What makes a nanobody fit the molybdopterin synthase sulfur carrier subunit: a walk through single mutations

The target is the molybdopterin synthase sulfur carrier subunit from Symbiobacterium thermophilum (possibly one domain of it), numbered sequentially like the nanobody: MVVKLFGNLRLHGGGSRVEVDLGEGRTVADLLDRLFALHPALRPHVVTPEGDALLPHVNIMLNGRLIRDLQGLQTPVSEQDSVAIFPPSAGG
The starting nanobody, which serves as the first template: QVQLVESGGGLVQAGGSLRLSCAASGFTGPPDIVYWYRQAPGKEREWVAAIDIAEGDAEYADSVKGRFTISRDNAKNTVYLQMNSLKPEDTAVYYCYVGLEDEYWGQGTQVTVSA

Modelled complex:
């Protein structure tokens, strides 16, 4: 499946689109674990050090829906889904 | 100080169009990501669209995809939401939003779509 990276996340993920094999994964948390295995530099820009929550003002959309309006990191995901990750808005 | 100011709301019949504007000021540079949210009476605020200011890439909520277009004019520090084929269920206060260390919301602009 394809994960779209926005803003400065492109720098840490090697581009605006990352092909991720979900394998046996079933949730957004599982997808993120596989994404971070491919691009470890993304992790500190997306989740807390504990890995149990998104950083403040990071947003993940699943098929045009914010995951915080669904089940958060436990939101079910499949290979057909579209995922986009937005960092905090930065001025500069 | 940081400000977001929405404008362009109004009353429109179903099937009509409106264009909303969000003017940003007081940031040390343009925000990287600008969002549109909306809130109908008695409902939670819901995400509508987002745009990457540098690249112009956009994402849309499923409920508005194909009808709404988010865009930006970086020379004016302004983000737009073109709303076409409006439906009564689009009736809400529309807000622009920027999430930095703090949350920055505009005051909102009312969109009312009559049947």
């Amino acid at each position: 499946m394809v994960v779209k990276l926005f803003g400065n996340l492109r720098l840490h993920g090697g581009g605006s689109r990352v092909e991720v094999d979900l394998g046996e994964g079933r949730t957004v948390a599982d997808l993120l674990d596989r994404l971070f295995a491919l691009h470890p530099a993304l992790r500190p820009h997306v989740v807390t050090p504990e890995g149990d929550a998104l950083l403040p003002h990071v947003n993940i959309m699943l098929n045009g829906r914010l995951i915080r309006d669904l089940q958060g990191l436990q939101t079910p995901v499949s290979e057909q889904d579209s995922v986009a990750i937005f960092p905090p808005s930065a001025g500069g | 100080q940081v400000q977001l100011v929405e404008s362009g709301g109004g009353l429109v019949q179903a099937g009509g169009s409106l264009r909303l504007s969000c003017a940003a000021s007081g940031f040390t540079g343009p925000p990287d990501i600008v969002y549109w949210y909306r809130q109908a009476p008695g409902k939670e605020r819901e995400w509508v669209a987002a745009i990457d200011i540098a690249e112009g890439d956009a994402e849309y909520a499923d409920s508005v995809k194909g009808r709404f277009t988010i865009s930006r004019d970086n020379a004016k520090n302004t983000v737009y939401l073109q709303m076409n084929s409006l439906k009564p269920e689009d009736t809400a206060v529309y807000y622009c939003y920027v999430g930095l260390e703090d949350e920055y919301w505009g005051q909102g602009t009312q969109v009312t779509v009559s049947a």
Every structure and binding outcome here is a computed estimate, not a measurement, and would need experiments to confirm it.

The first trial is D52E, in CDR2. It scores far below the template. In the template, the side chain of D52 hydrogen-bonds to the backbone of the target's G7 and forms a salt bridge with the target's R10. Glutamate keeps the negative charge but is longer by one carbon, and the model no longer settles on a reliable interface, so there are no new contacts to read. A likely reason is that this spot suits only the shorter acid. The template keeps D52.

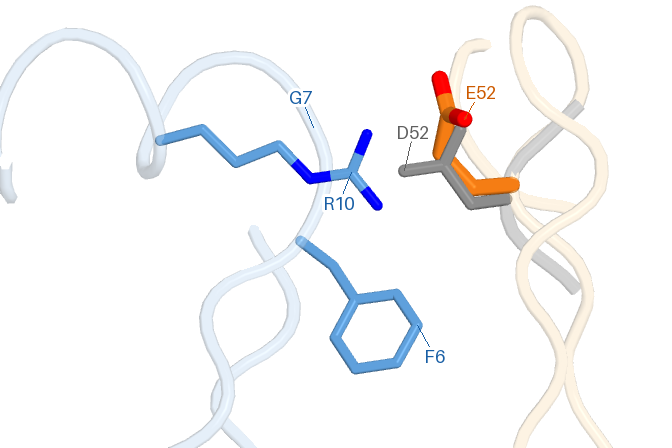
Close-up of D52E, with the old side chain in gray, the new one in orange and the target's F6, G7 and R10 in blue. Dashes in these pictures mark polar contacts in a single prediction; the text follows the consensus of the predictions, so the two can differ.

Next comes D102E, in CDR3. This mutation is predicted to be neutral. D102 sits at the edge of the interface, with only a marginal contact to the target's H57, and E102 has no lasting contact with the target at all. The charge is the same and little was there to lose, which probably explains the flat result. D102 stays in the template.

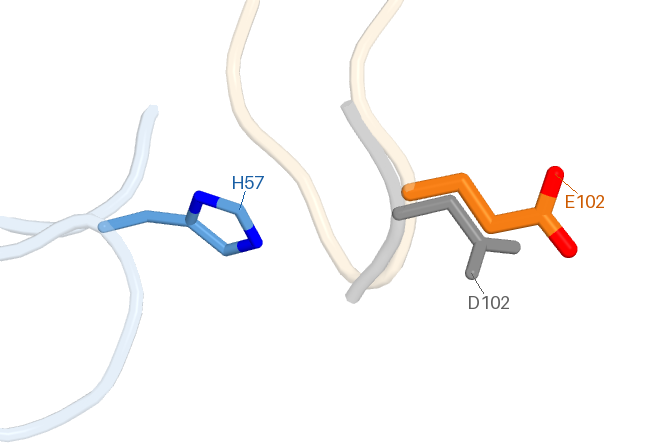
Close-up of D102E, with the target's H57 drawn.

The third trial is L100Y, also in CDR3. Computed binding stays about level. L100 lies against the target's S89 and A90, and its backbone hydrogen-bonds to H57. Y100 still covers S89 and A90, reaches G91 as well, and its side chain hydrogen-bonds to the backbone of G91 and G92, but the backbone bond to H57 is gone. The gains and the loss may roughly cancel. The template keeps L100.

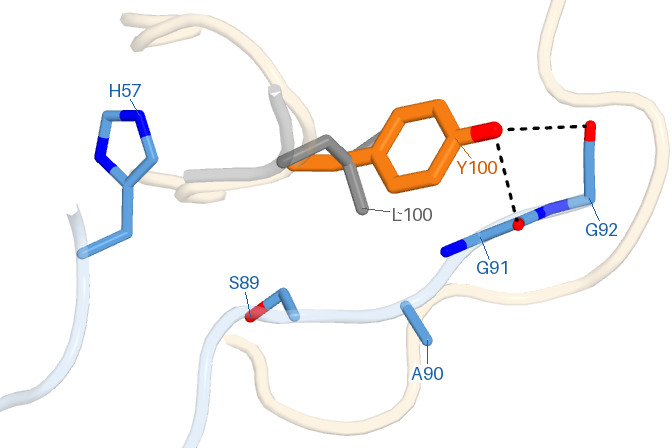
Close-up of L100Y, with the target's H57, S89, A90, G91 and G92 drawn.

I33T, in CDR1, is expected to hurt, and by a plain margin. I33 nestles against the target's F86 and P87, while its backbone hydrogen-bonds to S89. Threonine is smaller and more polar, so it probably offers a poorer surface to that greasy pair. The model of the variant is too uncertain to show which contacts survive. I33 remains.

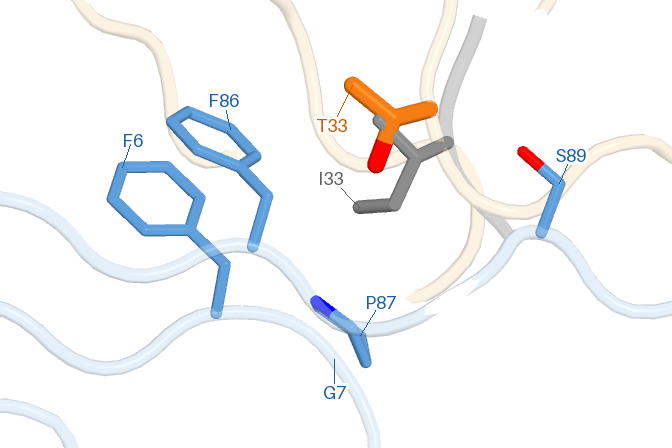
Close-up of I33T, with the target's F6, G7, F86, P87 and S89 drawn.

The fifth trial turns to CDR2 with E59Q. Predicted affinity falls. E59 forms a salt bridge with the target's K4 and also lies along F6, A84 and F86. Glutamine is almost the same size but carries no charge, so it can't make that salt bridge, and this is the likeliest source of the loss. No dependable interface comes out of the modelling for Q59, so its own contacts are unknown. E59 stays.

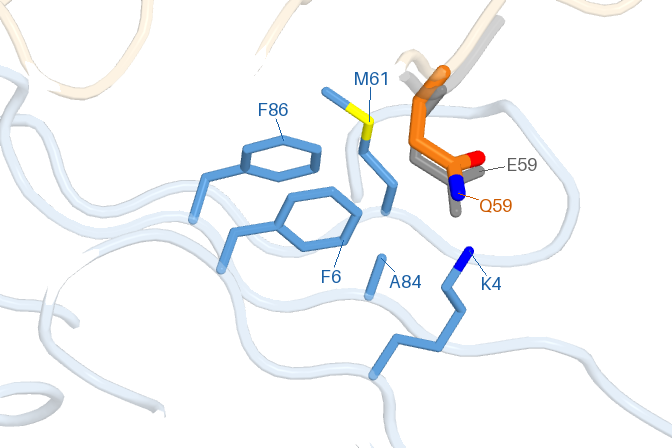
Close-up of E59Q, with the target's K4, F6, M61, A84 and F86 drawn.

D52Q changes the CDR2 aspartate to a longer, uncharged side chain. It scores far below the template. The contacts at stake are the side chain's hydrogen bond to the backbone of the target's G7 and its salt bridge with R10. Glutamine can still hydrogen-bond, but it has no negative charge to offer R10, and it is also longer than aspartate. Either difference could be to blame, and the variant's uncertain model can't separate them. D52 is kept.

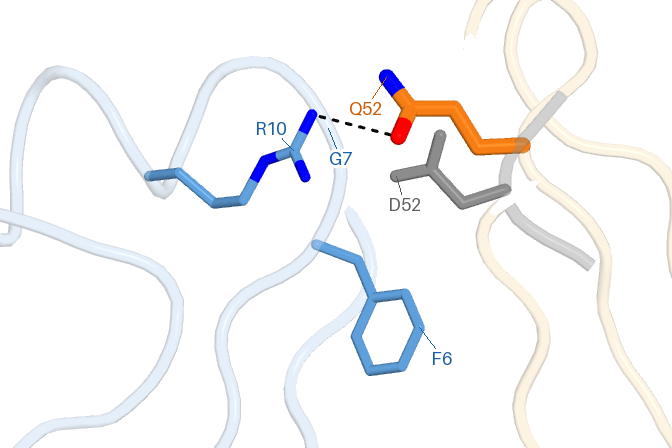
Close-up of D52Q, with the target's F6, G7 and R10 drawn.

In E101Y, a CDR3 glutamate becomes a large aromatic residue. The mutation is predicted to be neutral. E101 contributes a backbone hydrogen bond to the target's H57; with Y101 that bond is absent, and only a glancing contact with H57 is left. Since the bond disappears without a visible penalty, it probably adds little here. The template still carries E101.

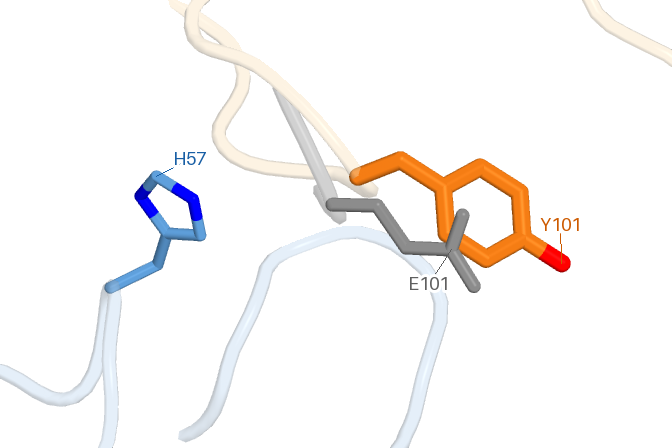
Close-up of E101Y, with the target's H57 drawn.

Trial eight is G29Y, in CDR1. Computed binding goes up, and the mutation is carried forward. G29 has no side chain and just grazes the target's G91. Y29 lies against both G91 and G92. Those glycines have no side chains of their own, so a broad aromatic ring is a plausible way to cover a stretch of target that glycine leaves open. From here on, the template has Y29.

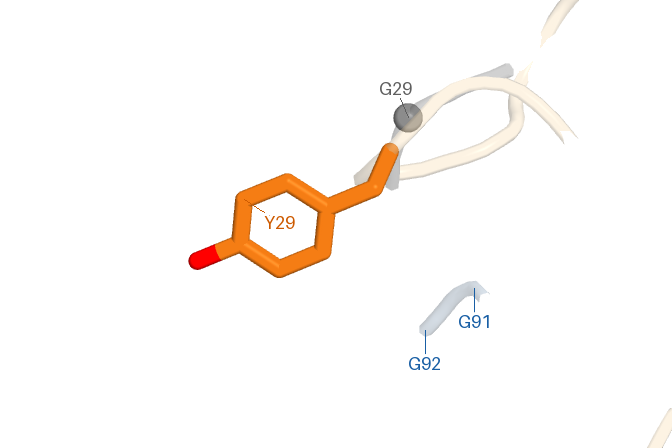
Close-up of G29Y, with the target's G91 and G92 drawn.

On this new template, D52N replaces the CDR2 aspartate with its closest uncharged relative. The mutation is expected to hurt badly. Asparagine nearly matches aspartate in size and can still hydrogen-bond, but it can't form a salt bridge with the target's R10. That makes the negative charge itself look important, alongside the hydrogen bond to the backbone of G7. The modelled interface for N52 isn't reliable enough to check this directly. D52 stays.

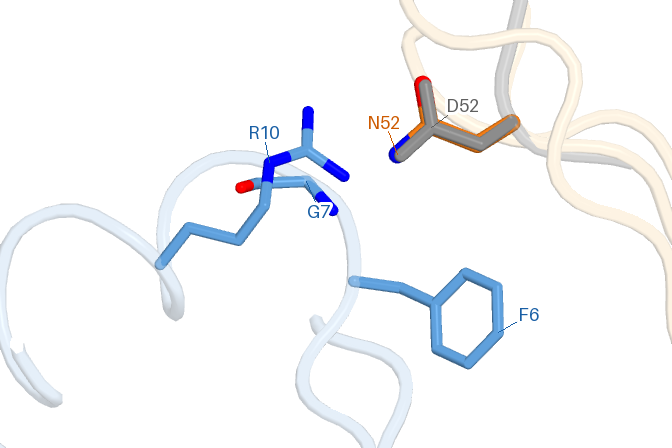
The D52N variant laid onto the earlier design's pose, with the target's F6, G7 and R10 drawn.

L100S swaps the CDR3 leucine for a small polar residue. It scores above the template and is carried forward. In the Y29 template, L100 lies against the target's S89, A90 and G91, and its backbone bonds to H57. S100 gives up all of that side-chain contact but keeps the backbone bond. Nearby, the binder's D32 gains hydrogen bonds to S89 from both its backbone and its side chain, and the binder's F27 comes to rest on G91. A smaller residue at 100 may leave room for these neighbors to sit closer. The template now has Y29 and S100.

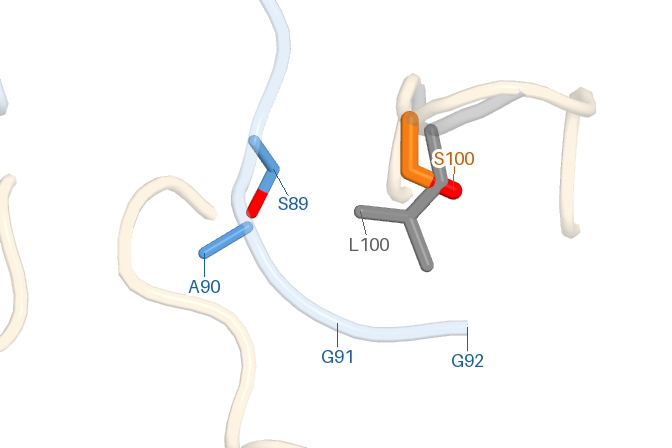
Close-up of L100S, with the target's S89, A90, G91 and G92 drawn.

D52E is now tried on the updated template. Predicted affinity falls sharply. Here D52 touches the target's F6 as well as hydrogen-bonding to the backbone of G7 and pairing with R10. Glutamate has the right charge, so the extra length is the likely problem, with S100 and Y29 in place just as without them. The variant's interface can't be modelled with confidence. D52 is retained.

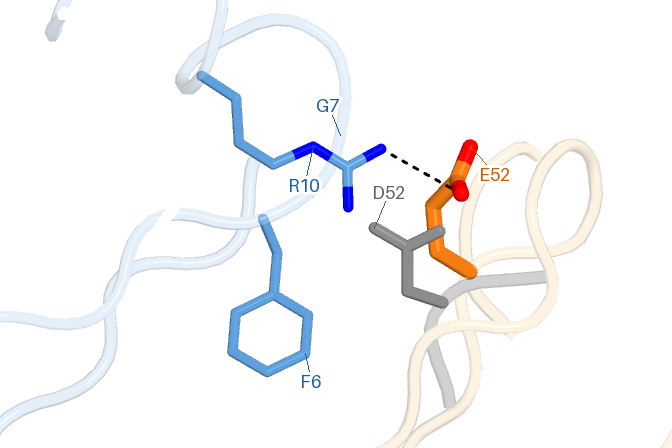
Close-up of D52E on the updated template, with the target's F6, G7 and R10 drawn.

The twelfth trial is V34M, in CDR1. The mutation is predicted to be beneficial and joins the template. Neither V34 nor M34 has a steady contact with the target, so any benefit has to be indirect. What does change is at the binder's Y29, which now lies against the target's G91 and shares a backbone-to-backbone hydrogen bond with it. Methionine is longer and more flexible than valine and may shift the loop slightly, but the contacts don't prove that. The template now has Y29, M34 and S100.

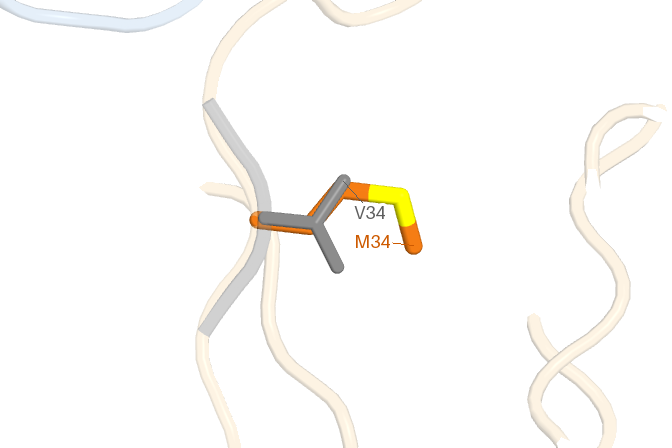
Close-up of V34M, with no target residue close enough to be drawn.

I33Y puts a bulky aromatic residue in place of the CDR1 isoleucine. It scores far below the template. I33 sits against the target's F86, P87 and S89, with a backbone hydrogen bond to S89. Tyrosine is larger and carries a polar hydroxyl, and it probably doesn't fit the space that isoleucine fills. The model gives no trustworthy view of where Y33 ends up. I33 stays.

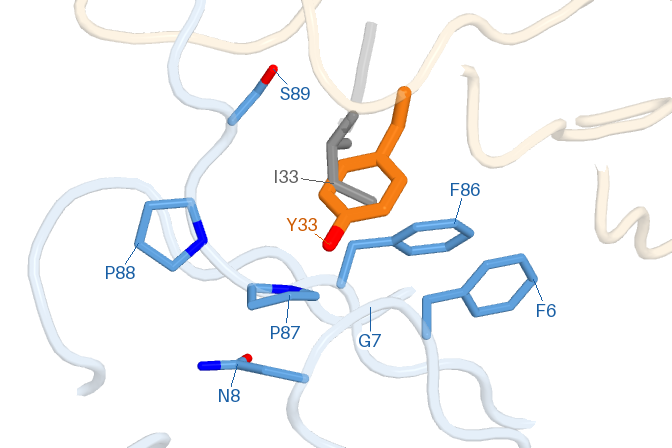
Close-up of I33Y, with the target's F6, G7, N8, F86, P87, P88 and S89 drawn.

D52A cuts the CDR2 side chain back to a methyl group. The mutation is predicted to be strongly deleterious. Alanine can neither hydrogen-bond to the backbone of the target's G7 through its side chain nor form a salt bridge with R10, so both of aspartate's interactions have to go. That is a simple and sufficient explanation, although the new interface is poorly defined. D52 remains.

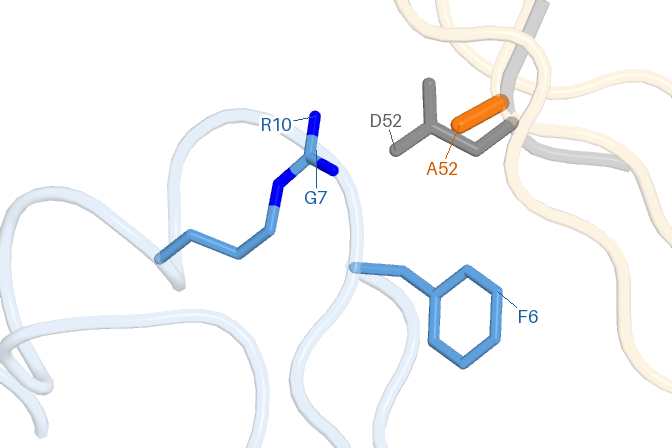
Close-up of D52A, with the target's F6, G7 and R10 drawn.

D32E lengthens an acid in CDR1. Computed binding drops by a large margin. D32 is a busy residue: its backbone and side chain both hydrogen-bond to the target's S89, its side chain also bonds to the backbone of A90, and it lies against A90. E32 loses all of this and rests on N8 instead. The binder's Y29 also lets go of G91, and I33 loses its contact with S89, although D52 gains one with F6. With the charge unchanged, the added length is the probable cause. D32 is kept.

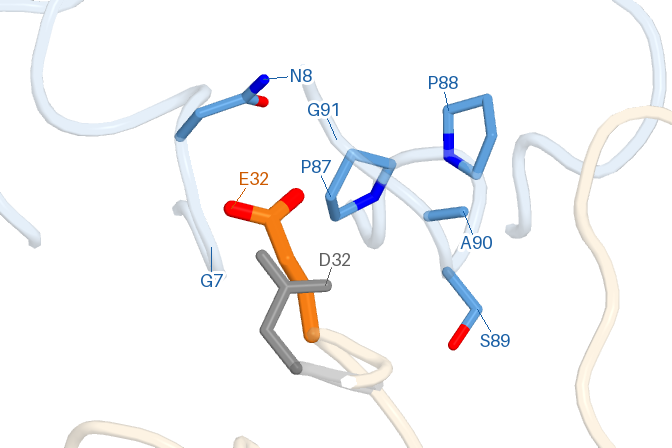
Close-up of D32E, with the target's G7, N8, P87, P88, S89, A90 and G91 drawn.

F27V trims an aromatic residue in CDR1. It is expected to hurt, and heavily. F27 lies on the target's G91, whereas V27 touches G92 instead. The backbone bond between the binder's Y29 and G91 is lost, while D32 picks up contact with S89. Valine offers a smaller surface with no ring, which may be why this end of the loop holds G91 less well. The template keeps F27.

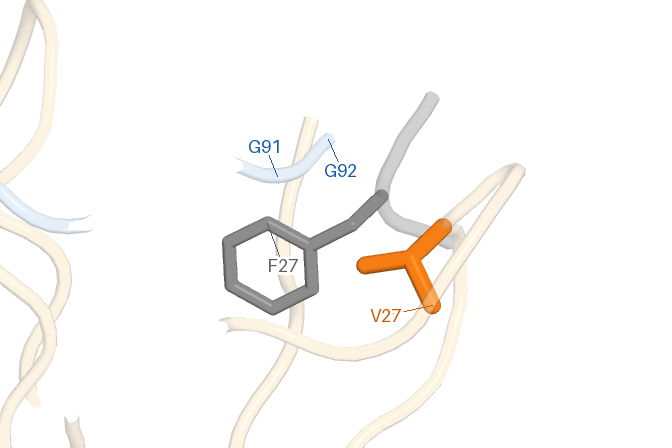
Close-up of F27V, with the target's G91 and G92 drawn.

P31L, in the same loop, is predicted to be deleterious, though not drastically so. P31 only brushes the target's S89 and A90, and L31 only brushes S89. The larger changes are around it. Y29 moves from G91 to A90 and loses its backbone bond, while D32 and I33 each gain a backbone-to-backbone bond with S89 and D32 loses an earlier backbone bond there. Leucine is more flexible than proline, so the loop may be held less firmly, but with bonds both gained and lost the contacts don't settle the matter. P31 stays.

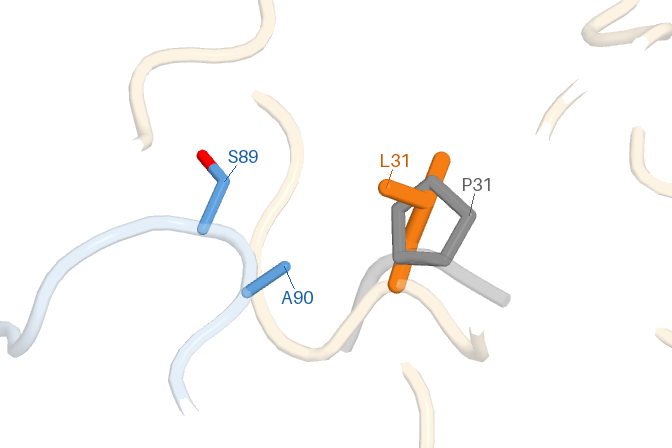
Close-up of P31L, with the target's S89 and A90 drawn.

S100E places a longer, charged side chain in CDR3. It scores far below the template. The backbone bond to the target's H57 survives, and E100 even gains contact with A90. However, the binder's D32 loses its side-chain hydrogen bond to S89. A second negative charge near D32 may disturb it, though one lost bond hardly accounts for so large a drop. S100 is kept.

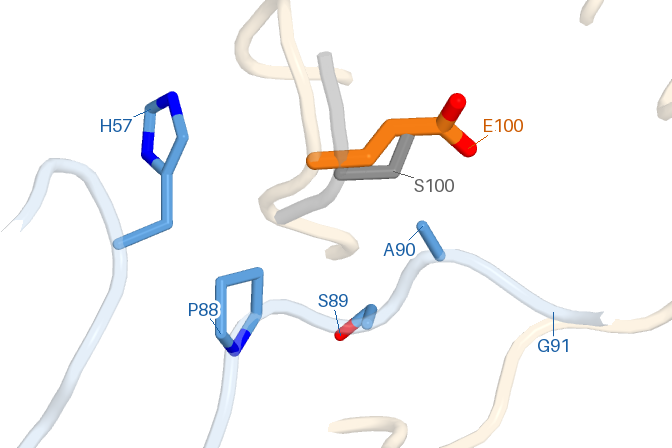
Close-up of S100E, with the target's H57, P88, S89, A90 and G91 drawn.

D32W exchanges the CDR1 aspartate for the largest aromatic residue. Predicted affinity falls a long way. W32 still lies against the target's S89 and A90, but every hydrogen bond made by D32 is gone, and Y29 no longer holds G91. A new bond from the binder's Y97 to H57 doesn't make up for it. Tryptophan brings surface but no acid group, and the hydrogen bonds seem to matter more here. The template keeps D32.

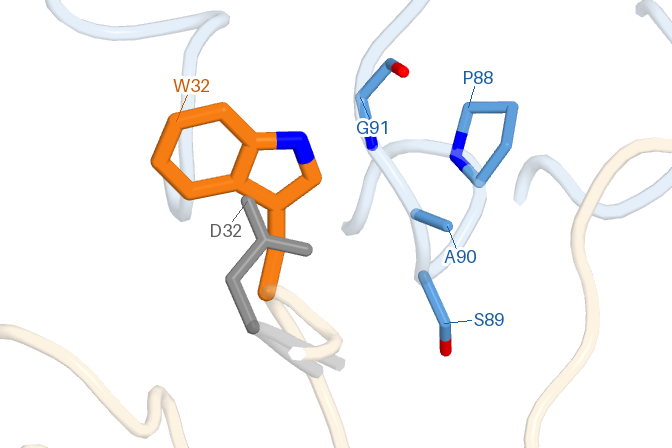
Close-up of D32W, with the target's P88, S89, A90 and G91 drawn.

The best design is therefore the template carrying G29Y, L100S and V34M, and it scores far above the starting nanobody: QVQLVESGGGLVQAGGSLRLSCAASGFTYPPDIMYWYRQAPGKEREWVAAIDIAEGDAEYADSVKGRFTISRDNAKNTVYLQMNSLKPEDTAVYYCYVGSEDEYWGQGTQVTVSA

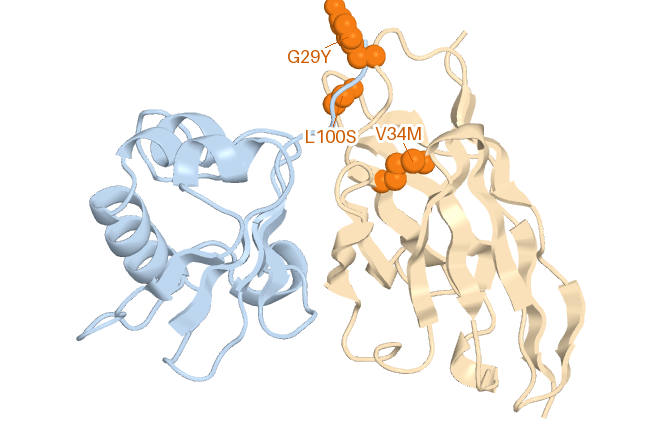
The whole final complex, with the target in pale blue, the binder in pale orange and the side chains that differ from the start as orange spheres.

So what does this target want from a binder? The predictions favor a short acid at 52, facing the target's G7 and R10. Glutamate, glutamine, asparagine and alanine all score far lower there, so both the charge and the length appear to count. At 59, they favor an acid that can pair with K4 while lying along F6, A84 and F86; removing the charge is expected to hurt.

At 33, a mid-sized greasy side chain suits F86 and P87, with threonine and the bulkier tyrosine both predicted to be worse. At 32, aspartate is favored for its hydrogen bonds to S89 and A90, and neither a longer acid nor a large aromatic replaces it. The glycine-rich end of the target, around G91, favors aromatic residues at 27 and 29, and proline at 31 is better left alone.

At 100, small and polar looks best, tyrosine is about equal to leucine, and glutamate is to be avoided. Methionine at 34 is predicted to help without touching the target, for reasons the contacts leave open. Positions 101 and 102 seem tolerant, at least to the single mutation tried at each. Other contact residues, such as Y37 and W47 near L66, look useful in the model but were never varied, so their importance remains an open question.